Substitutions in an antibody Fv modelled against an Smr domain-containing protein

Target, an Smr domain-containing protein from Poribacteria bacterium: MVKLDLHGVKHDKIHDTVEDFILCHDPPLEIITGNSGKMKQLVIEKLSEYDFQYRYKDWMNLGSLIIYETDDCQRSEG

Starting Fv (heavy chain H: and light chain L:, each numbered sequentially; target residues carry no prefix): VH: QVQLQQSGTELVMPGASVKMSCKASGYTFTQYALHWVKQRPGQGLEWIGSIDNVFNKISHNEKFKGKATLTVDESSSTAYMQLSSLTSEDSAVYFCSRFDILLLYSDYWGQGTSVTVSS VL: DIVLTQSPAILSVSPGERVSFSCRASQNINDNLHWYQQRTNESPRLIIKYIDDLLSGIPSRFSGSGSGTDFTLSINSVESEDIADYYCQQINSLPLTFGGGTKLELK

Computed backbone of the complex, before any changes:
Amino acid sequence: MVKLDLHGVKHDKIHDTVEDFILCHDPPLEIITGNSGKMKQLVIEKLSEYDFQYRYKDWMNLGSLIIYETDDCQRSEG
Amino acid sequence: QVQLQQSGTELVMPGASVKMSCKASGYTFTQYALHWVKQRPGQGLEWIGSIDNVFNKISHNEKFKGKATLTVDESSSTAYMQLSSLTSEDSAVYFCSRFDILLLYSDYWGQGTSVTVSS
Amino acid sequence: DIVLTQSPAILSVSPGERVSFSCRASQNINDNLHWYQQRTNESPRLIIKYIDDLLSGIPSRFSGSGSGTDFTLSINSVESEDIADYYCQQINSLPLTFGGGTKLELK
């Protein structure tokens, strides 16, 4: 499972970083947000623009989102 | 117009059980969790547990495990909480609230169900 | 369990005064703190999420600040409609917990 770790990424870079990740990889994917509510909000804002299913990895660990089933990383078929 | 309509006041005897309801309207019921919260007179708020309608998962505050049973009827968009083996410590107002399982906050609350356990 | 300690238990103020509510967590909860208002005989109402993010319809005289373990709710100029109990809540870890509340009343 391909992972994106957002620790240390500035908040103003999050939308682009997440978008690049989800457009270039196939689910299942993991995005490590850490335990910041602001980071989670930014990530979910971007994900909501796409037709994904996503949920937290674990109720005991809310620091990661798992992304399922997507048409959002379009394959370049040309 | 999101609305959570809770069932009416309960006057019950010690040792009995009570089942209360929380009927949701104005949103897609299966996209949110429902939380249950207890408030005793003059006391703060206690989280009892949640039922996650997306994954049909129940989480309890360990303090209420065995006391509170959470269920849902998706076809009627109604959540239920049953309290068993009632004592005077269970006399409280019980709230349901809609909880965003992704952004992690409760944005809408029911009006509360008052339970009084008499001697 | 994460304990949230709110102080003081009661704030008595005159209209127009600035007031601050304290919430202290027993361990680091990052920004995972919400504030609720509860007027007499009403349900709790979420007014601020994630320390400082005001909900739609909440007057701008309300604000939040803090981080980690120390958090503050402020009302810049108290109005009579602000008379209520105020609770902080952490959503950092289960079980979710609330502070004991601070009652705001008029002198």

All structures and binding effects described here were predicted by computation, and none was measured in a laboratory.

Step 1. L:N30→Q lengthened a CDR-L1 amide that grazed target loop residue N35. The substitution was predicted to be neutral, and the starting design remained the reference, the best design so far. The glutamine brushed N35 and S36, while L:Y50 lost its packing on Q41. Extra reach apparently offered little without a firm contact.

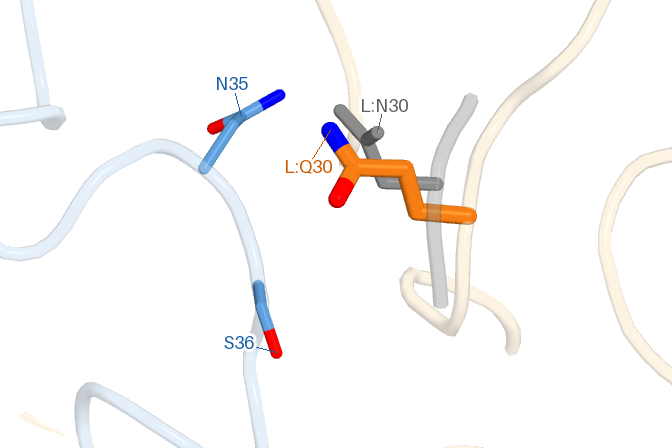
L:N30→Q beside N35 and S36, with the old side chain gray, the new one orange and target residues blue. Only one of the repeated predictions is pictured each time, with dashes for its possible hydrogen bonds; the text goes by what most predictions agree on, which may be fewer bonds.

Step 2. H:F55→Y was paired with H:L104→D. In CDR-H2, the phenylalanine lay against R55 on a target strand; in CDR-H3, the leucine packed on K40, Y56 and L62. Computed binding went down, and the pair was dropped. The tyrosine still met R55, but the aspartate traded the leucine's packing for a salt bridge with K40. That charge pair probably could not repay the lost nonpolar contact, although the substitutions were not separated.

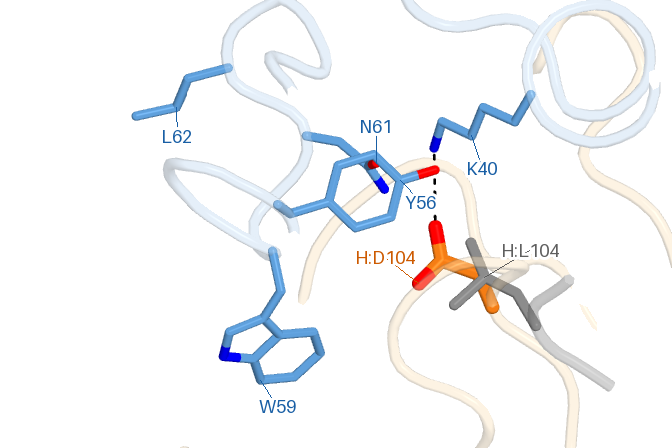
H:L104→D among target residues K40, Y56, W59, N61 and L62.

Step 3. H:F55→V alone replaced the ring resting on R55 with a small, branched side chain. The variant was a poorer predicted binder and was not kept. Valine hardly reached R55, which suggested that this position needed a longer side chain to engage the target.

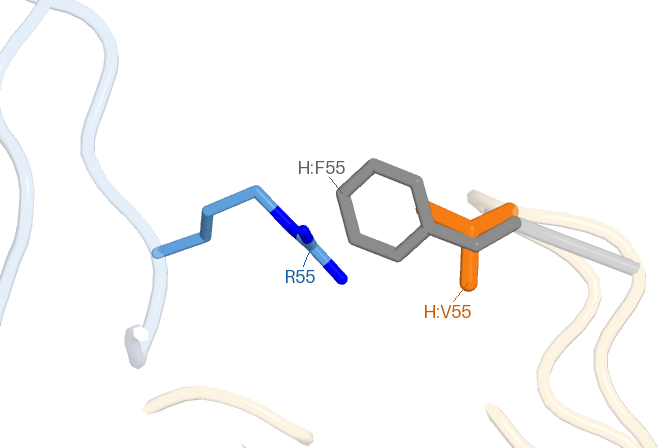
H:F55→V near R55, with the old binder laid onto the new pose.

Step 4. H:L104→Y, L:D31→E and L:N92→L were made together. H:L104 packed on K40, Y56 and L62, and L:N92 in CDR-L3 hydrogen-bonded to N35. L:D31 in CDR-L1 bonded to S36 and to the backbone of G37 and K38, where a target helix began. Predicted affinity was far lower, and all three were discarded. No reliable pose emerged, so blame could not be assigned. Aspartate is well suited to capping the exposed backbone amides at the start of a helix, and the longer glutamate may have missed that geometry.

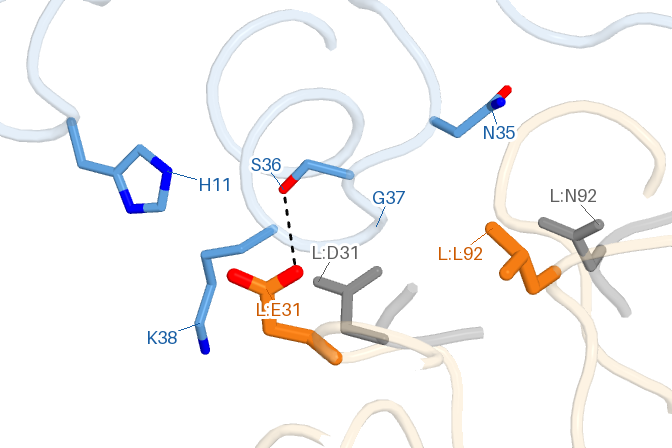
L:D31→E and L:N92→L with target residues H11, N35, S36, G37 and K38.

Step 5. H:F55→Y and H:F99→Y added a hydroxyl to each of two rings, one packed on R55 and the other, in CDR-H3, just touching W59. The pair was predicted to be beneficial and entered the reference. H:Y55 kept its packing and gained a hydrogen bond to the backbone of Y56, whereas H:Y99 had no lasting target contact. L:D31 and L:Y50 also gained contacts with K38. The added bond to the strand was a plausible contributor, though neither substitution was tested alone.

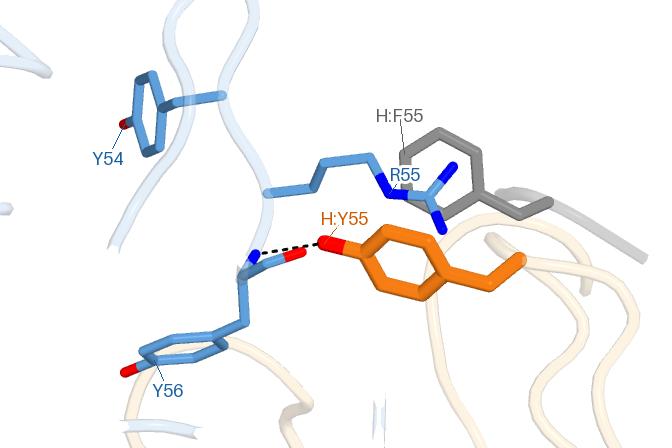
H:F55→Y beside target residues Y54, R55 and Y56.

Step 6. H:Y55→V removed the ring that met R55 and the Y56 backbone, and L:D52→I removed a CDR-L2 carboxylate paired with K38. Computed binding fell steeply, leaving the reference unchanged. Valine packed on R55 without the hydrogen bond, and isoleucine made no persistent contact. H:Y99 and L:L94 now lay against W59 in place of H:K57, while L:D31 and L:Y50 lost their recently gained K38 contacts. Removing polar anchors from two parts of the site probably explained the fall.

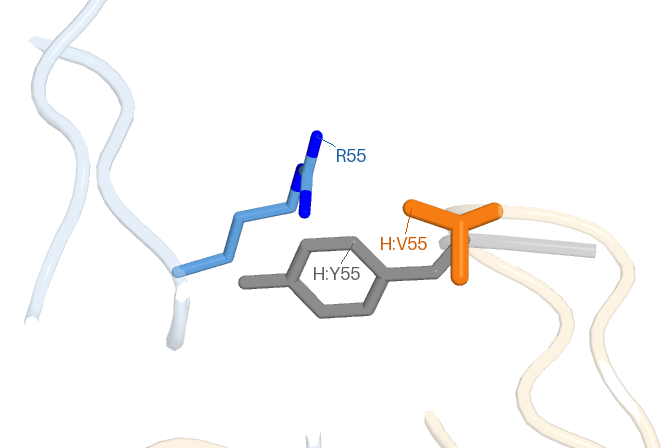
H:Y55→V near R55, with the old binder laid onto the new pose.

Step 7. L:L96→Y enlarged a CDR-L3 residue that had no sustained contact with the target. Predicted affinity was higher, and the variant became the reference. The tyrosine made no sustained contact either, so the interface did not explain the gain. An indirect effect on the antibody's own loops was possible.

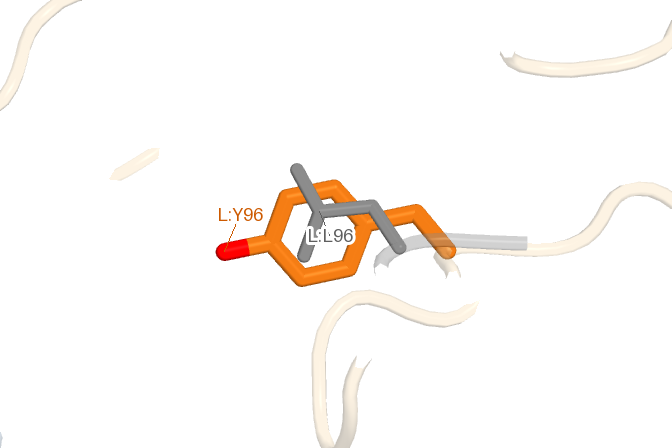
L:L96→Y, with no target residue close enough to be drawn.

Step 8. H:L104→F put an aromatic ring in place of the leucine packed on K40, Y56 and L62. This was predicted to be deleterious and was not retained. Phenylalanine touched the same residues, and L:D31 added packing on G37, so lost contacts were not the explanation. A rigid ring may have fitted this patch less comfortably than an aliphatic chain.

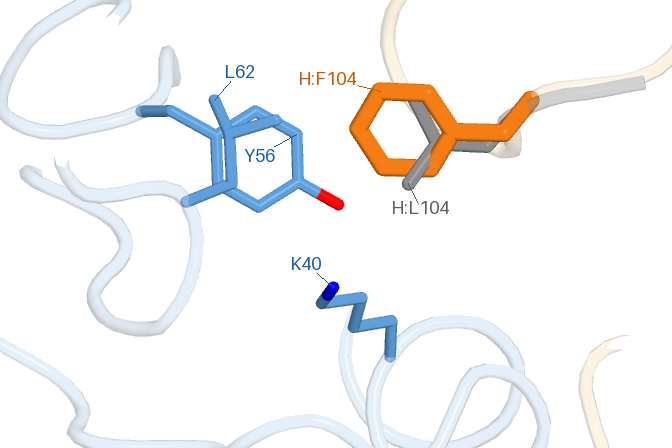
H:L104→F among target residues K40, Y56 and L62.

Step 9. H:L103→K, L:D31→F and L:D52→Y altered three contacts with the target helix. H:L103 in CDR-H3 packed on Q41 and I44, L:D31 bonded to S36 and the G37 and K38 backbone, and L:D52 formed the salt bridge with K38. The result was a much poorer predicted binder and was set aside. It could not be placed on the target with confidence. Losing both carboxylates near K38 while bringing a charge toward nonpolar I44 could each have contributed.

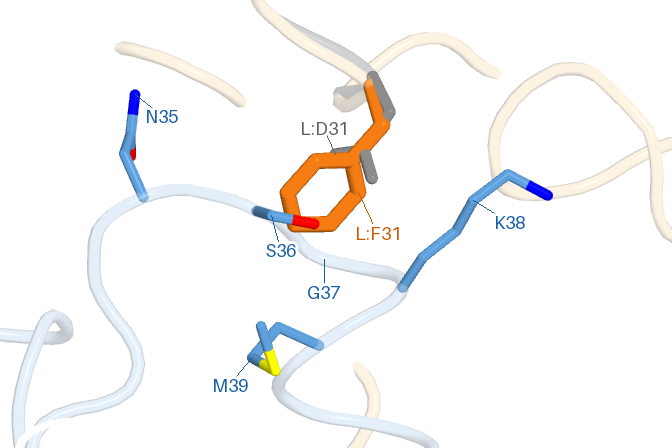
L:D31→F near target residues N35 through M39, with the variant laid onto the earlier design's pose.

Step 10. H:Y55→R was combined with L:Y50→M. The heavy-chain tyrosine packed on R55; the other, in CDR-L2, packed on G37 and Q41 and made a backbone hydrogen bond with K38. Computed binding stayed about level, and the reference stood. The arginine lay against W59 instead of R55, methionine retained only G37, and H:L104 lost contact with Y56. Arginine can stack favorably on tryptophan, which may have offset these losses. Neither ring appeared indispensable.

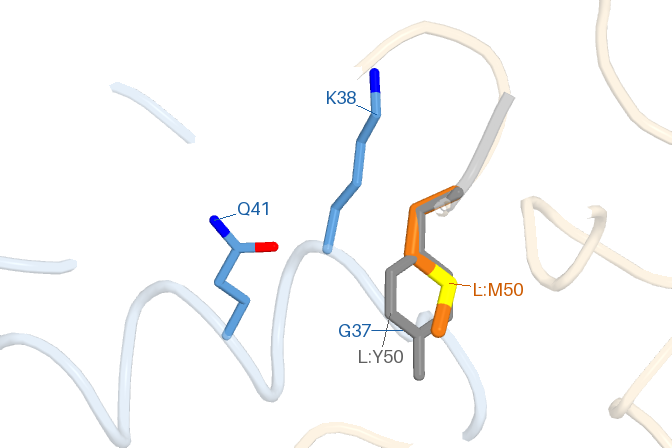
L:Y50→M beside target residues G37, K38 and Q41.

Step 11. H:L103→M, H:L104→R and L:N30→I were introduced together. The first leucine packed on Q41 and I44 and the second on K40, Y56 and L62, while the asparagine skimmed N35 and S36. Predicted affinity rose, and all three were carried forward. Methionine kept the helix contacts, arginine packed on Y56 and L62, and isoleucine settled against N35 and S36, although L:N92 lost its bond to N35. Arginine's long stem could have stood in for leucine, and isoleucine may have fitted the loop more closely, but their separate shares remained unknown.

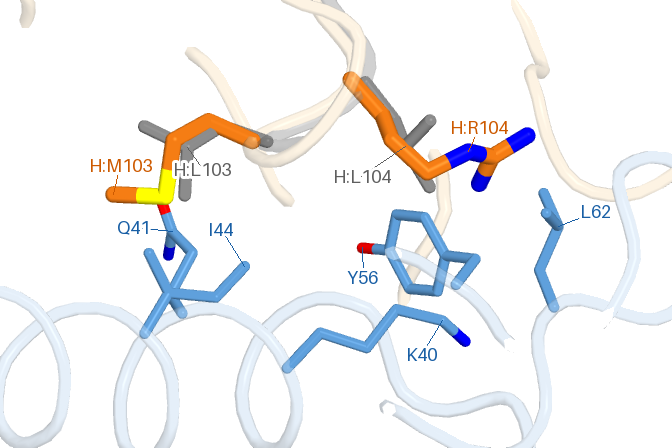
H:L104→R and H:L103→M with target residues K40, Q41, I44, Y56 and L62.

Step 12. H:R104→W replaced the arginine on Y56 and L62, and L:Y50→H replaced the tyrosine that packed on G37 and made a backbone bond with K38. The combination was predicted to be strongly deleterious and was rejected. Tryptophan met K40 and L62 but not Y56; histidine packed on G37 and K38 without the hydrogen bond. A poor fit for rings at H:104 would agree with step 8, though the histidine may have shared responsibility.

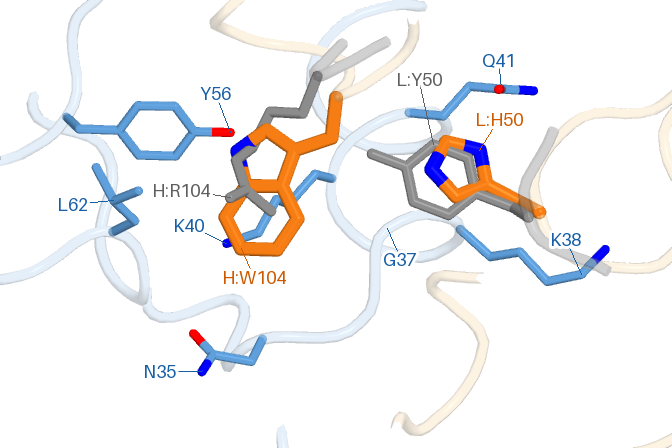
H:R104→W and L:Y50→H with target residues including G37, K38, K40, Y56 and L62.

Step 13. H:K57→F, L:D31→P and L:N32→S came together. H:K57 in CDR-H2 lay against W59, L:D31 capped the helix, and its neighbor L:N32 hydrogen-bonded to the backbone of N35 and G37. Computed binding went down sharply, and none was kept. The model yielded no trustworthy pose. Proline cannot offer aspartate's side-chain bonds and serine has less reach than asparagine, so disruption of the CDR-L1 network was a reasonable inference.

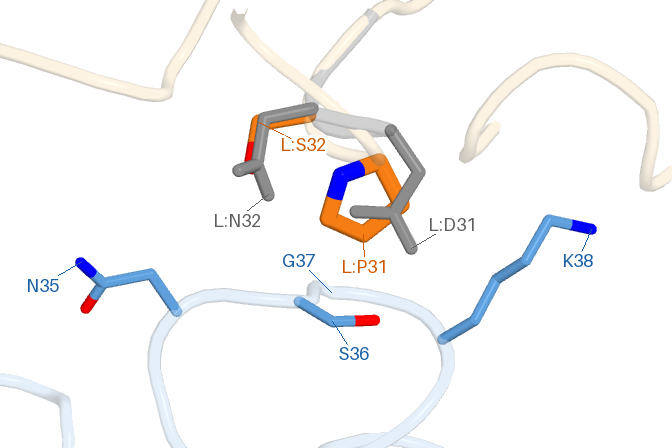
L:D31→P and L:N32→S near N35, S36, G37 and K38, with the variant laid onto the earlier design's pose.

Step 14. H:K57→I and L:N32→I put isoleucine in place of both the lysine on W59 and the asparagine bonded to the N35 and G37 backbone. Predicted affinity was much lower, so the reference was retained. Again the pose was uncertain. An isoleucine side chain cannot hydrogen-bond, a likely handicap at L:32, but a cost at H:57 could not be excluded.

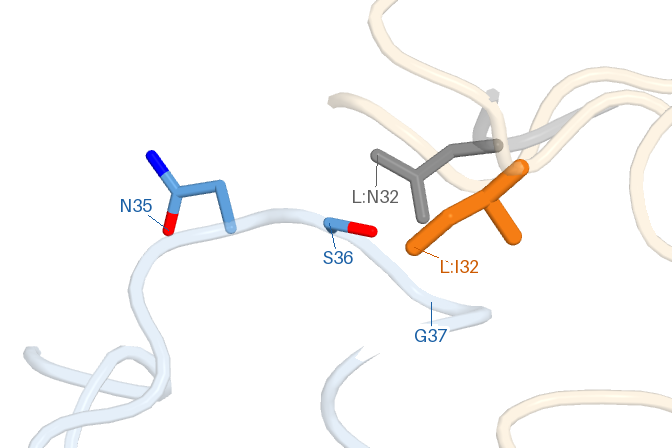
L:N32→I beside target residues N35, S36 and G37.

Step 15. L:N32→T changed only the asparagine that bonded to the backbone of N35 and G37. It gave a far poorer predicted binder and was discarded. Threonine merely brushed those residues, and new packing of H:Y55 on D58 did not compensate. Polarity alone was evidently insufficient: the reach and geometry of the amide seemed to matter, which could also account for much of the loss in steps 13 and 14.

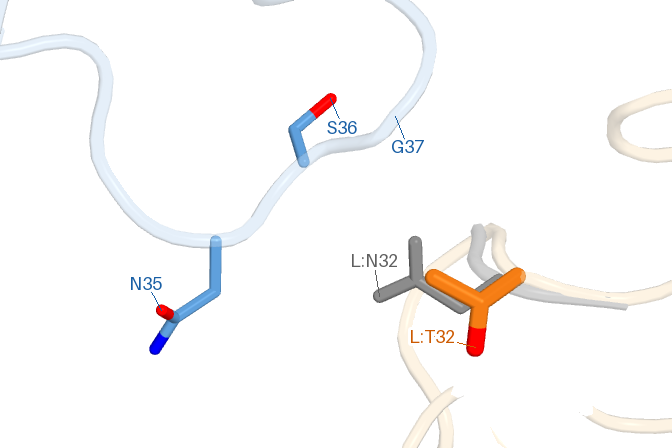
L:N32→T beside target residues N35, S36 and G37.

Step 16. H:R104→D reversed the charge of the residue on Y56 and L62, and L:I30→Q exchanged the isoleucine packed on N35 and S36 for an amide. Computed binding dropped markedly, and the pair went no further. As in step 2, aspartate formed a salt bridge with K40 and gave up the packing. Glutamine only skirted the loop, while L:N92 regained its bond to N35. The recovered polar contacts seemed a poor exchange for close packing at both positions.

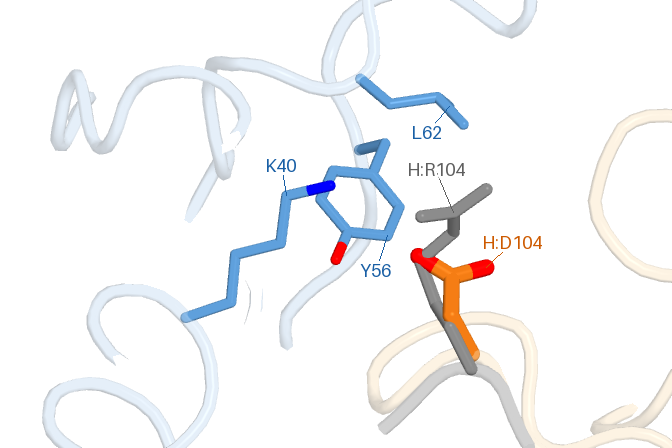
H:R104→D among target residues K40, Y56 and L62.

Step 17. H:I101→A shortened a CDR-H3 residue in slight contact with Y56, and L:Y50→Q replaced the ring on G37, at the position with a backbone bond to K38. The pair was predicted to be deleterious and was not adopted. Alanine still grazed Y56, and glutamine kept the tyrosine's contacts while adding packing on K38. H:R104, however, shifted from Y56 to K40. The smaller H:101 may have supported the loop less well, though the cause was not isolated.

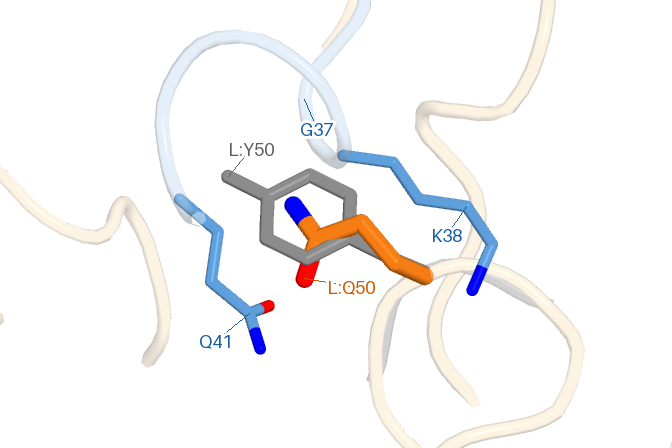
L:Y50→Q beside target residues G37, K38 and Q41.

The best design was the reference from step 11, carrying H:F55→Y, H:F99→Y, H:L103→M, H:L104→R, L:N30→I and L:L96→Y. It was a far better predicted binder than the starting Fv, and its interface was modelled with confidence.

Final Fv: VH: QVQLQQSGTELVMPGASVKMSCKASGYTFTQYALHWVKQRPGQGLEWIGSIDNVYNKISHNEKFKGKATLTVDESSSTAYMQLSSLTSEDSAVYFCSRYDILMRYSDYWGQGTSVTVSS VL: DIVLTQSPAILSVSPGERVSFSCRASQNIIDNLHWYQQRTNESPRLIIKYIDDLLSGIPSRFSGSGSGTDFTLSINSVESEDIADYYCQQINSLPYTFGGGTKLELK

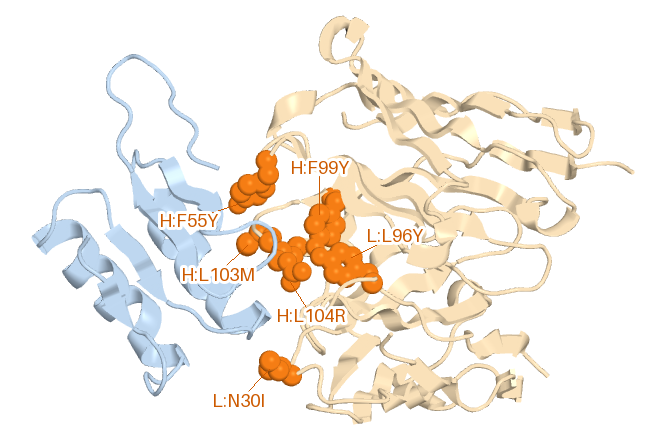
The whole final complex, with the target pale blue, the binder pale orange and side chains that differ from the start as orange spheres.

Around target residues N35 to K38, the predictions favored precisely placed polar groups. Asparagine at L:32 had the clearest support, since threonine alone was very costly. Aspartates at L:31, capping the helix, and L:52, pairing with K38, also appeared worth keeping, although they were replaced only in combinations. L:I30 and L:Y50 added packing there, and framework residue L:K49 hydrogen-bonded to Q41.

Along the helix and strand, the predictions favored long, flexible side chains: methionine or leucine at H:103 against Q41 and I44, and arginine or leucine at H:104 against Y56 and L62. H:L102 packed on Y54 and Y56 and made a backbone bond with Y56, while H:K57 covered W59. Tyrosine suited H:55 by meeting both R55 and the Y56 backbone, with arginine tolerated in one pairing. Tyrosine was also favored at L:96, despite lying away from the target. The choices to avoid were valine at H:55, an aromatic ring or aspartate at H:104, and substitutions that removed the hydrogen bonds of L:D31 and L:N32.